The target is an N-acetyltransferase from Microbacteriaceae.

Target sequence: MSTMIRNEPGQNRYTIALDDQVAGFADYRLEGSRIVFTRTEVDPRRRKAGLAGALVEYALDDVRTSSALTVVPQCTFVAHFIDAHPDYQELVDRG

Starting nanobody (VHH) sequence: EVQLVESGGGLVQAGGSLRLSCVASGITSLILGLAWYRQPPGNERDWVATIYDPDTYYADSVKGRFTVSRDNAKNTLYLQMNSLEPEDTATYYCWDEIYMIWGQGTLVTVSS

Backbone model:
């Protein structure tokens, strides 16, 4: 079972796929120098543990390395993820 | 430190019932993505049930027999297992998606 995560800027979302089948997404909205994470959804069948965490981890790493955007964690999952992994707090504090 | 501790496993006859608990400690906020997995002897860990408040989801093999629930005041996830079958024999694990951690597991043995 192969896992692939991509930013899909034409759809304003990061996606996670298992064996080329989309299993989840993290939606965002761009507002100037801010990226607002609005919704995180993953396959409710949970065929593999850690899909939502891996997706959000990738997305936050991508924002950190590929942009100067400030993260706004409007999505409850992303907000709690940052609380649980405080190294990502710097992305909220950019600005 | 964040920990998940499962309990309630044991030996039970086929047709019987058991309730598992998973207590989350070191967590001060809402637990959003808790799940039960199980590992039968000599096999991979298989998904059993998930609570994504307010929704619950079940593997086809346990649907109608198992019920997942939680008590937010106690940071505890439950798995009520009814009509147990020998193929339900496994170590049952709790998983937290936010912290990306497993519990230590609790062994359930269903005898015929």
């Amino acid at each position: 079972m192969s896992t692939m995560i991509r930013n899909e800027p034409g759809q304003n979302r990061y996606t996670i796929a298992l064996d080329d089948q989309v299993a989840g997404f993290a939606d965002y909205r761009l507002e100037g120098s801010r990226i607002v994470f609005t919704r995180t959804e993953v396959d409710p069948r949970r065929r593999k543990a850690g899909l939502a965490g891996a997706l959000v981890e990738y997305a936050l790493d991508d924002v950190r390395t590929s942009s100067a955007l400030t993260v706004v964690p409007q999505c409850t999952f992303v907000a709690h993820f940052i609380d649980a992994h405080p190294d990502y707090q710097e992305l909220v504090d950019r600005g | 430190e964040v920990q998940l501790v499962e309990s309630g496993g044991g030996l039970v006859q086929a047709g019987g019932s058991l309730r598992l608990s998973c207590v989350a400690s070191g967590i001060t906020s809402l637990i959003l993505g808790l799940a039960w997995y199980r590992q039968p002897p000599g096999n991979e860990r298989d998904w059993v049930a998930t609570i994504y408040d307010p929704d619950t989801y079940y593997a086809d093999s346990v649907k109608g027999r198992f019920t997942v629930s939680r008590d937010n005041a106690k940071n505890t996830l439950y798995l009520q297992m009814n009509s147990l079958e020998p193929e339900d024999t496994a170590t049952y694990y709790c998983w937290d998606e936010i912290y990306m951690i497993w519990g230590q597991g609790t062994l359930v043995t269903v005898s015929s």

The structures and binding effects here are all model predictions, so experiments might tell a different story.

## Round 1: I98L and Y99N

The starting nanobody is our first template, the best design so far. In its CDR3, I98L changes a residue lying against target F77 and H80, and Y99N one touching target A84. The way I see it, the pair is a large predicted loss for binding. The model cannot place the variant reliably, so I can't say which mutation is responsible, and neither is kept.

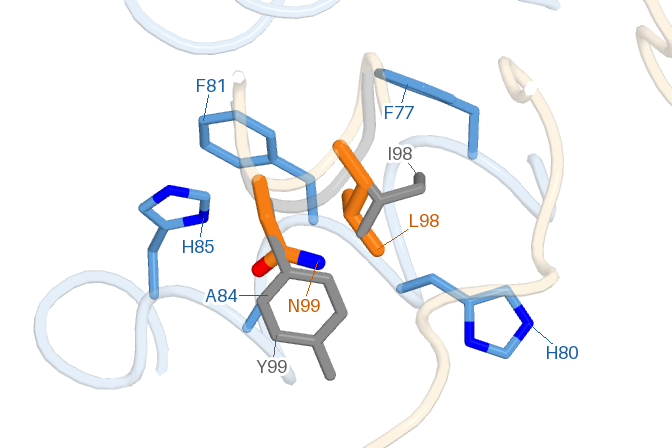
I98L and Y99N near target F77, H80, F81, A84 and H85, with old side chains gray, new ones orange and target residues blue. Each close-up shows one of several predicted models, with close polar atoms joined by dashes; the text counts only contacts that most of the models share.

## Round 2: L32V

L32V shortens a CDR1 leucine resting on target T76, F77 and H80. In this model, it appears to leave the nanobody worse at binding, and it is dropped. Valine keeps F77 and H80 but misses T76, so its shorter reach may be the cost.

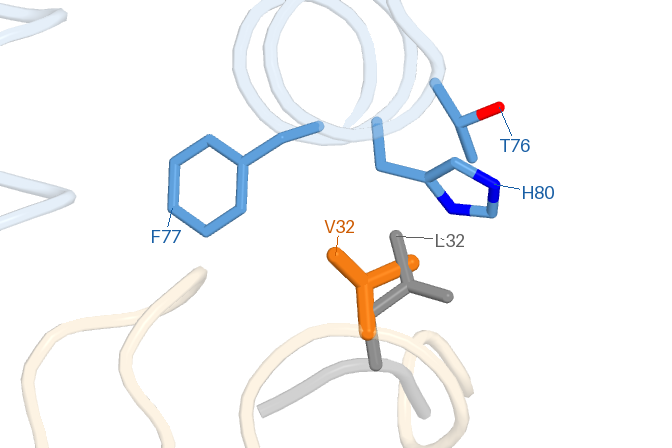
L32V beside target T76, F77 and H80.

## Round 3: Y52F and I98M

Y52F alters a CDR2 tyrosine that grazes target R46 and F77, while I98M replaces the isoleucine on target F77 and H80. The variant's predicted binding underperforms the template's, so both go. Binder F52 settles against F77, and M98 keeps the old partners while its backbone hydrogen-bonds to target H85. These contacts don't explain the loss.

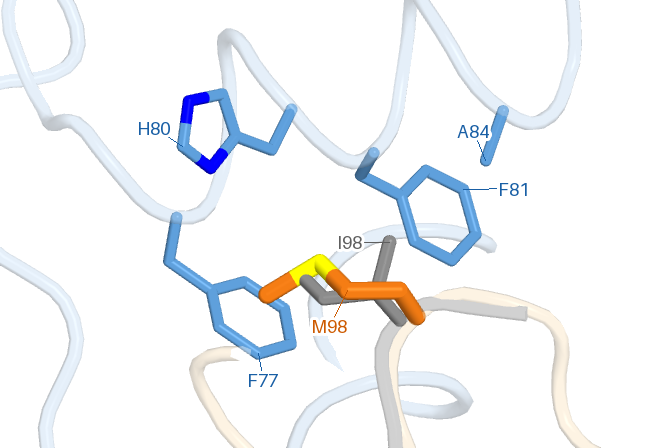
I98M with target F77, H80, F81 and A84.

## Round 4: L32S and T50V

L32S replaces the leucine on target T76, F77 and H80, and T50V a CDR2 threonine just brushing target P44 and R46. For this binder, the pair is predicted to hinder binding severely and is discarded. No dependable complex emerges. A small polar serine probably covers those aromatic rings poorly, though T50V could contribute.

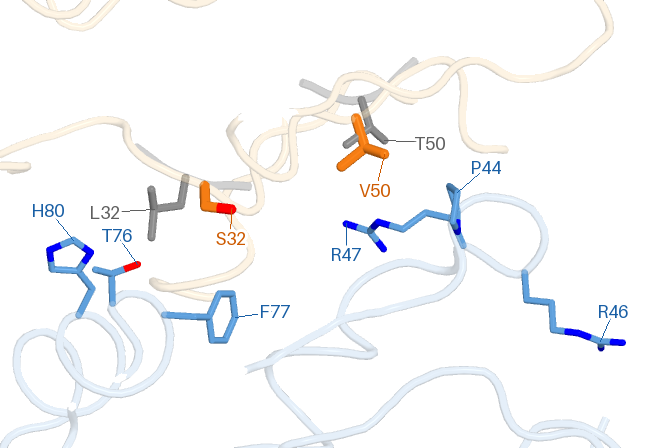
L32S and T50V among target P44, R46, R47, T76, F77 and H80.

## Round 5: S29A

S29A removes the hydroxyl from a CDR1 serine that only skims target H80. In terms of predicted binding, it is neither a gain nor a loss, and the template stays. Alanine makes no lasting contact, and there was probably little to lose.

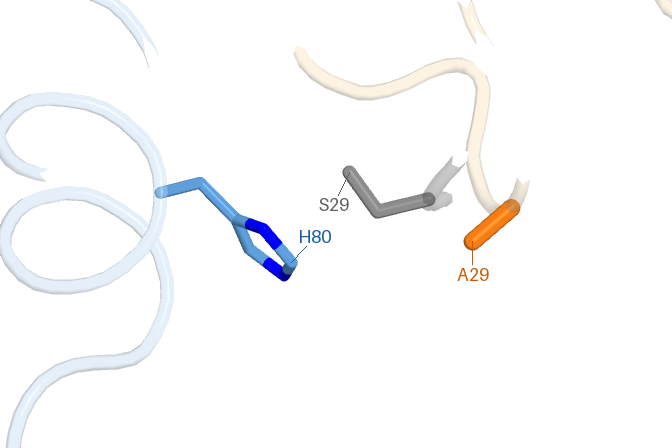
S29A near target H80.

## Round 6: L32N, Y57V and E97D

L32N makes the CDR1 leucine on target T76, F77 and H80 polar, and Y57V shrinks a CDR2 residue on target P44. E97D shortens a CDR3 glutamate that hydrogen-bonds to the target backbone from G50 through G53. As I read it, the trio is a heavy predicted loss for binding, and none is kept. The binding geometry becomes uncertain. Glutamate seems to cap the exposed amides at the start of a target helix, which aspartate might not reach, but its effect isn't isolated.

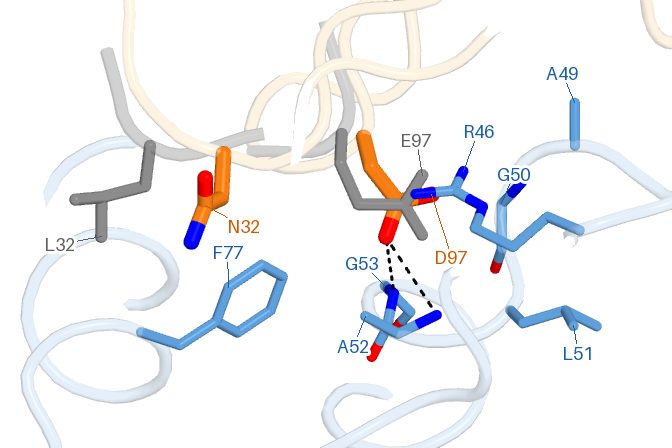
E97D and L32N with target R46, A49 through G53, and F77.

## Round 7: Y57L and Y99P

Y57L and Y99P replace the tyrosines touching target P44 and A84, respectively. In this model, they appear to leave the nanobody much worse at binding, so the template stands. There is no trustworthy arrangement to inspect. Proline may distort CDR3, and losing either ring could also matter.

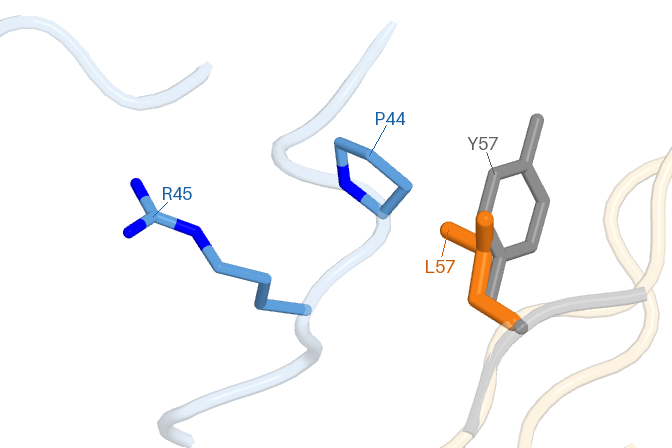
Y57L, laid onto the earlier design's pose, by target P44 and R45.

## Round 8: W95Y

W95Y changes the CDR3 tryptophan lying over target A49 and G50. The variant's computed binding falls short of the template's, so tryptophan stays. Tyrosine touches the same residues, and binder T50 even picks up target P44. The contacts give no clear cause, though a smaller ring may cover this loop less fully.

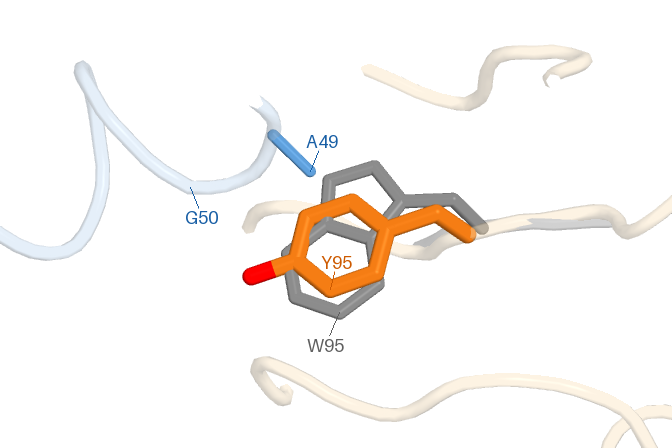
W95Y over target A49 and G50.

## Round 9: L32F and M100V

L32F enlarges the leucine on target T76, F77 and H80, while M100V shortens a CDR3 methionine touching target G53 and F81. For this binder, the combination is expected to hinder binding badly and is set aside. The model settles on no convincing complex. Crowding at binder position 32 and lost reach at 100 are both plausible.

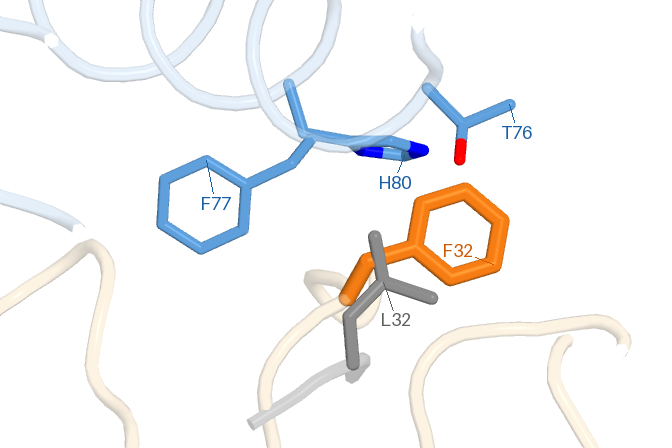
L32F beside target T76, F77 and H80.

## Round 10: G33Y

G33Y adds a side chain where a CDR1 glycine has no consistent target contact. In terms of predicted binding, it is an improvement, and the variant becomes the template. The tyrosine lies against target F77, and the gain likely comes from burying more of that hydrophobic ring.

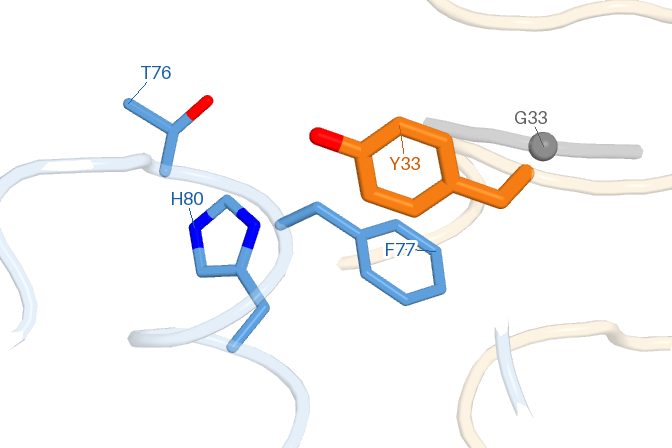
G33Y with target T76, F77 and H80.

## Round 11: Y52V

Y52V trims the CDR2 tyrosine, which in this template rests on target F77. To my eye, it is a non-event for predicted binding, and the template is unchanged. Valine holds no stable contact, suggesting that the ring contributes little here.

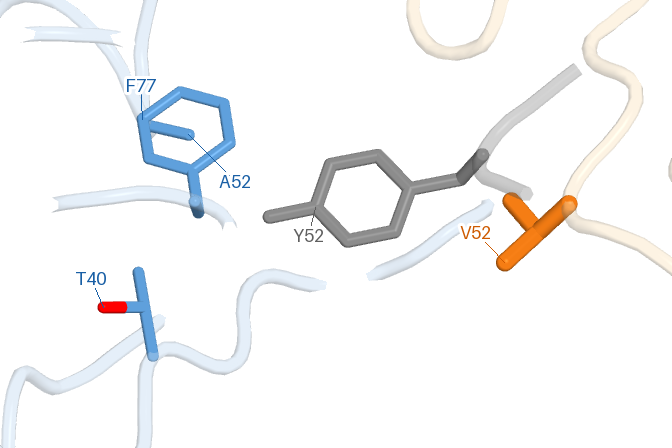
Y52V near target T40, A52 and F77.

## Round 12: I98L, Y99H and M100F

I98L, Y99H and M100F rewrite a stretch of CDR3. Binder I98 now touches target F77, H80 and F81, with a backbone hydrogen bond to H85; Y99 meets target A84, and M100 target G53 and F81. In this model, the trio appears to leave the nanobody better at binding, and all are carried forward.

L98 and H99 preserve the old contacts, while F100 extends its reach to target E57 and H85. Binder Y33 gains a hydrogen bond to target H80, and E97 closes against target G53. The phenyl ring may fill the space between the target helices better, but the credit belongs to the set.

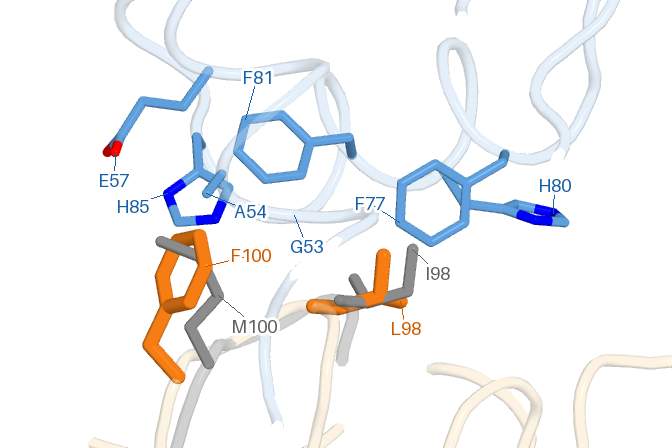
I98L and M100F among target G53, A54, E57, F77, H80, F81 and H85.

## Round 13: T50N, Y52V and L98V

T50N changes a threonine with no regular target contact, Y52V removes the ring on target F77, and L98V shortens the leucine on target F77, H80 and F81. The variant's predicted binding parallels that of the template, which stays. Binder N50 hydrogen-bonds to the backbone of target P44 and R46, and V52 touches P44, but V98 loses H80 and F81. A gain in CDR2 may be cancelling a loss in CDR3.

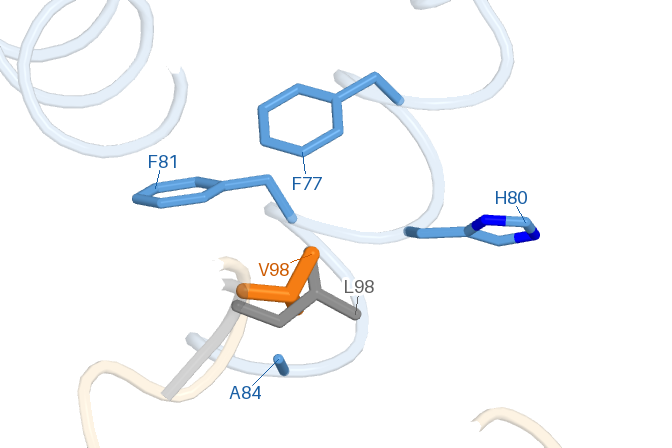
L98V facing target F77, H80, F81 and A84.

## Round 14: L98V and F100M

L98V again shortens the leucine on target F77, H80 and F81, while F100M removes the ring touching target G53, E57, F81 and H85. For this binder, the pair is predicted to hinder binding and is dropped. V98 loses F81 and its backbone bond to H85, M100 misses E57 and H85, and binder E97 no longer presses on G53. I suspect CDR3 now underfills this surface.

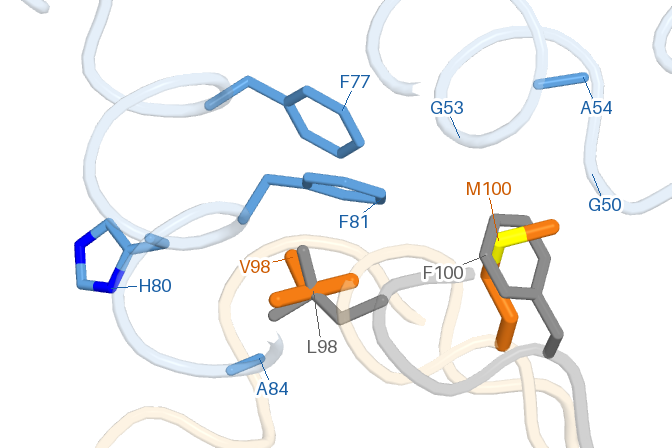
L98V and F100M with target G50, G53, A54, F77, H80, F81 and A84.

## Round 15: T50N and Y52V

T50N and Y52V replace the unengaged CDR2 threonine and the tyrosine on target F77, this time leaving L98 alone. In terms of computed binding, the pair is an improvement and joins the template. N50 again hydrogen-bonds to the backbone of target P44 and R46, and V52 meets P44. Binder L30 takes over from L32 on target H80, and Y57 adds target R45.

Since Y52V alone was neutral, the asparagine probably supplies the gain, at least alongside valine, with an amide well suited to exposed loop backbone. Round 13 differs only by L98V, which points to that mutation as the offsetting cost.

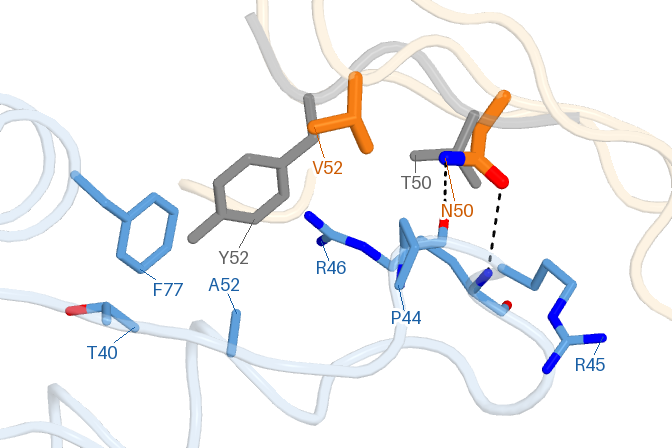
Y52V and T50N near target T40, P44, R45, R46, A52 and F77.

## Round 16: Y33L and H99L

Y33L replaces the tyrosine that touches target F77 and hydrogen-bonds to H80, and H99L the histidine on target A84. The way I see it, this is a large predicted loss for binding, and neither is retained. The variant has no well-defined placement. Leucine cannot reproduce the tyrosine's hydrogen bond or flat face, which may matter, but H99L could share the blame.

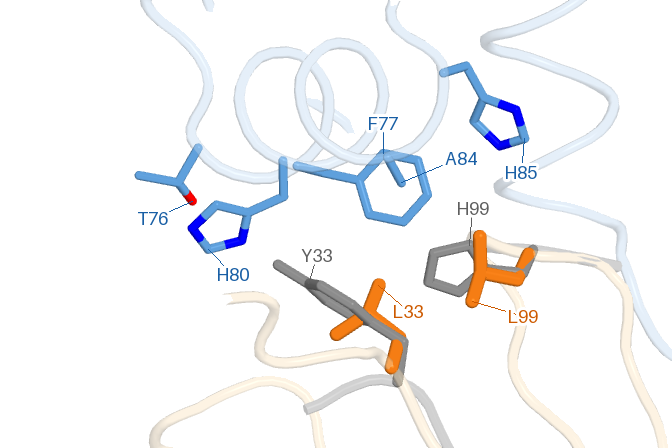
Y33L and H99L with target T76, F77, H80, A84 and H85.

## Round 17: L30M, Y57D and L98D

L30M alters a CDR1 contact with target H80, and Y57D a CDR2 contact with target P44 and R45. L98D replaces the leucine now nestled among target F77, H80, F81 and A84. In this model, the trio appears to leave the nanobody far worse at binding and is rejected. Without a credible complex I can only guess, but burying a carboxylate among those largely nonpolar side chains should be costly.

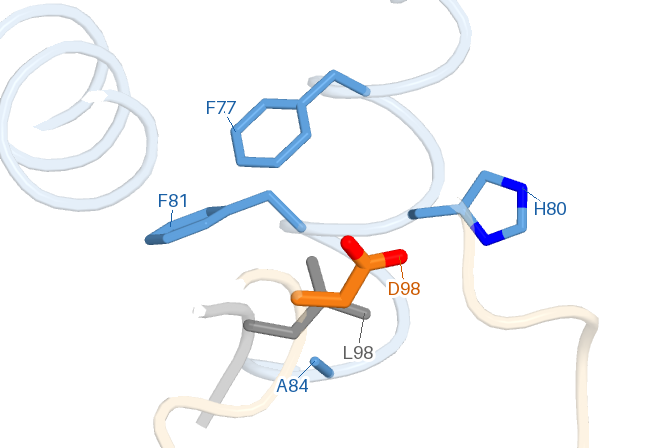
L98D facing target F77, H80, F81 and A84.

## Round 18: W95I

W95I puts a branched aliphatic side chain in place of the indole over target A49 and G50. The variant's predicted binding greatly underperforms the template's, so tryptophan remains. The model finds no reliable fit. Taken with W95Y, this suggests that these small target residues need a broad, flat partner.

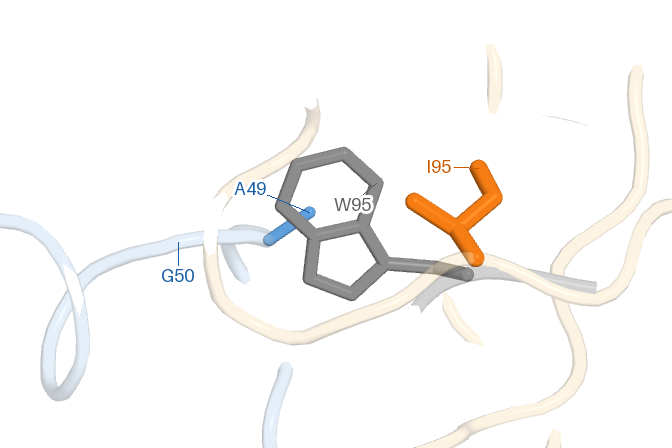
W95I, laid onto the earlier design's pose, by target A49 and G50.

## Round 19: S29D, Y33E and F100R

S29D, Y33E and F100R each introduce a charge. Binder S29 has no persistent contact, Y33 engages target F77 and H80, and F100 spans target G53, E57, F81 and H85. For this binder, the set is predicted to hinder binding and is not kept. D29 stays unengaged, while E33 forms a salt bridge with target R46 and R100 another with target E57. These apparently fail to repay the cost of desolvation and the lost contacts with H80 and H85.

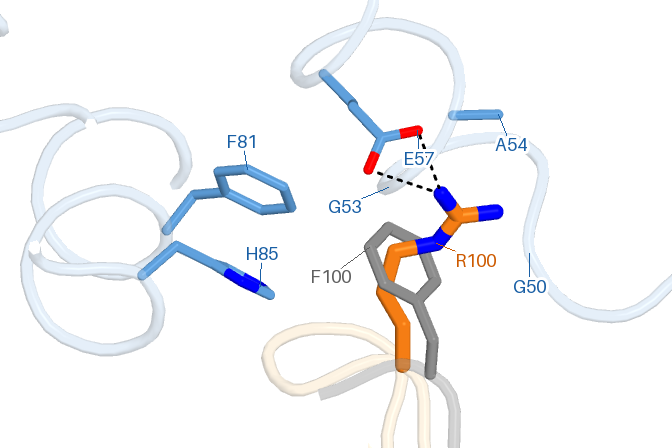
F100R among target G50, G53, A54, E57, F81 and H85.

## The resulting design

The best design is the round 15 template, carrying G33Y, T50N, Y52V, I98L, Y99H and M100F. It is predicted to bind far better than the start, with a confidently modelled interface.

Final sequence: EVQLVESGGGLVQAGGSLRLSCVASGITSLILYLAWYRQPPGNERDWVANIVDPDTYYADSVKGRFTVSRDNAKNTLYLQMNSLEPEDTATYYCWDELHFIWGQGTLVTVSS

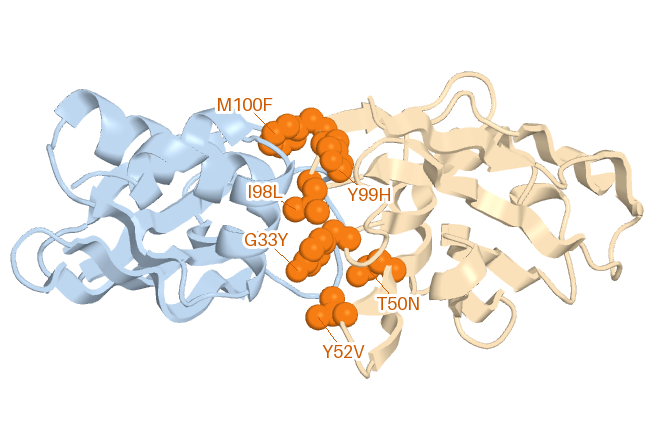
The whole final complex, with the target pale blue, the binder pale orange and side chains that differ from the start as orange spheres.

## What this target wants

Against the target helix bearing F77, H80 and F81, the predictions favor aromatic and hydrophobic side chains: a hydrogen-bonding tyrosine at binder position 33, leucine rather than valine at 98, and phenylalanine at 100 with histidine at 99, the last two supported only in combination.

From target P44 through G53, they favor partners for exposed backbone. Binder N50, accompanied by V52, hydrogen-bonds to the loop, E97 caps the following helix, and W95 provides a broad ring. Binder Y57 and framework Y37, W47 and W102 also line the loop, though none is tested alone.

The predictions argue against shrinking binder position 95 or 98, or 32 in the starting design. With less certainty, because the mutations came in groups, they also disfavor shortening E97, putting proline at 99, and trading the rings at 33, 57 and 100 for aliphatic or charged side chains, even where salt bridges form.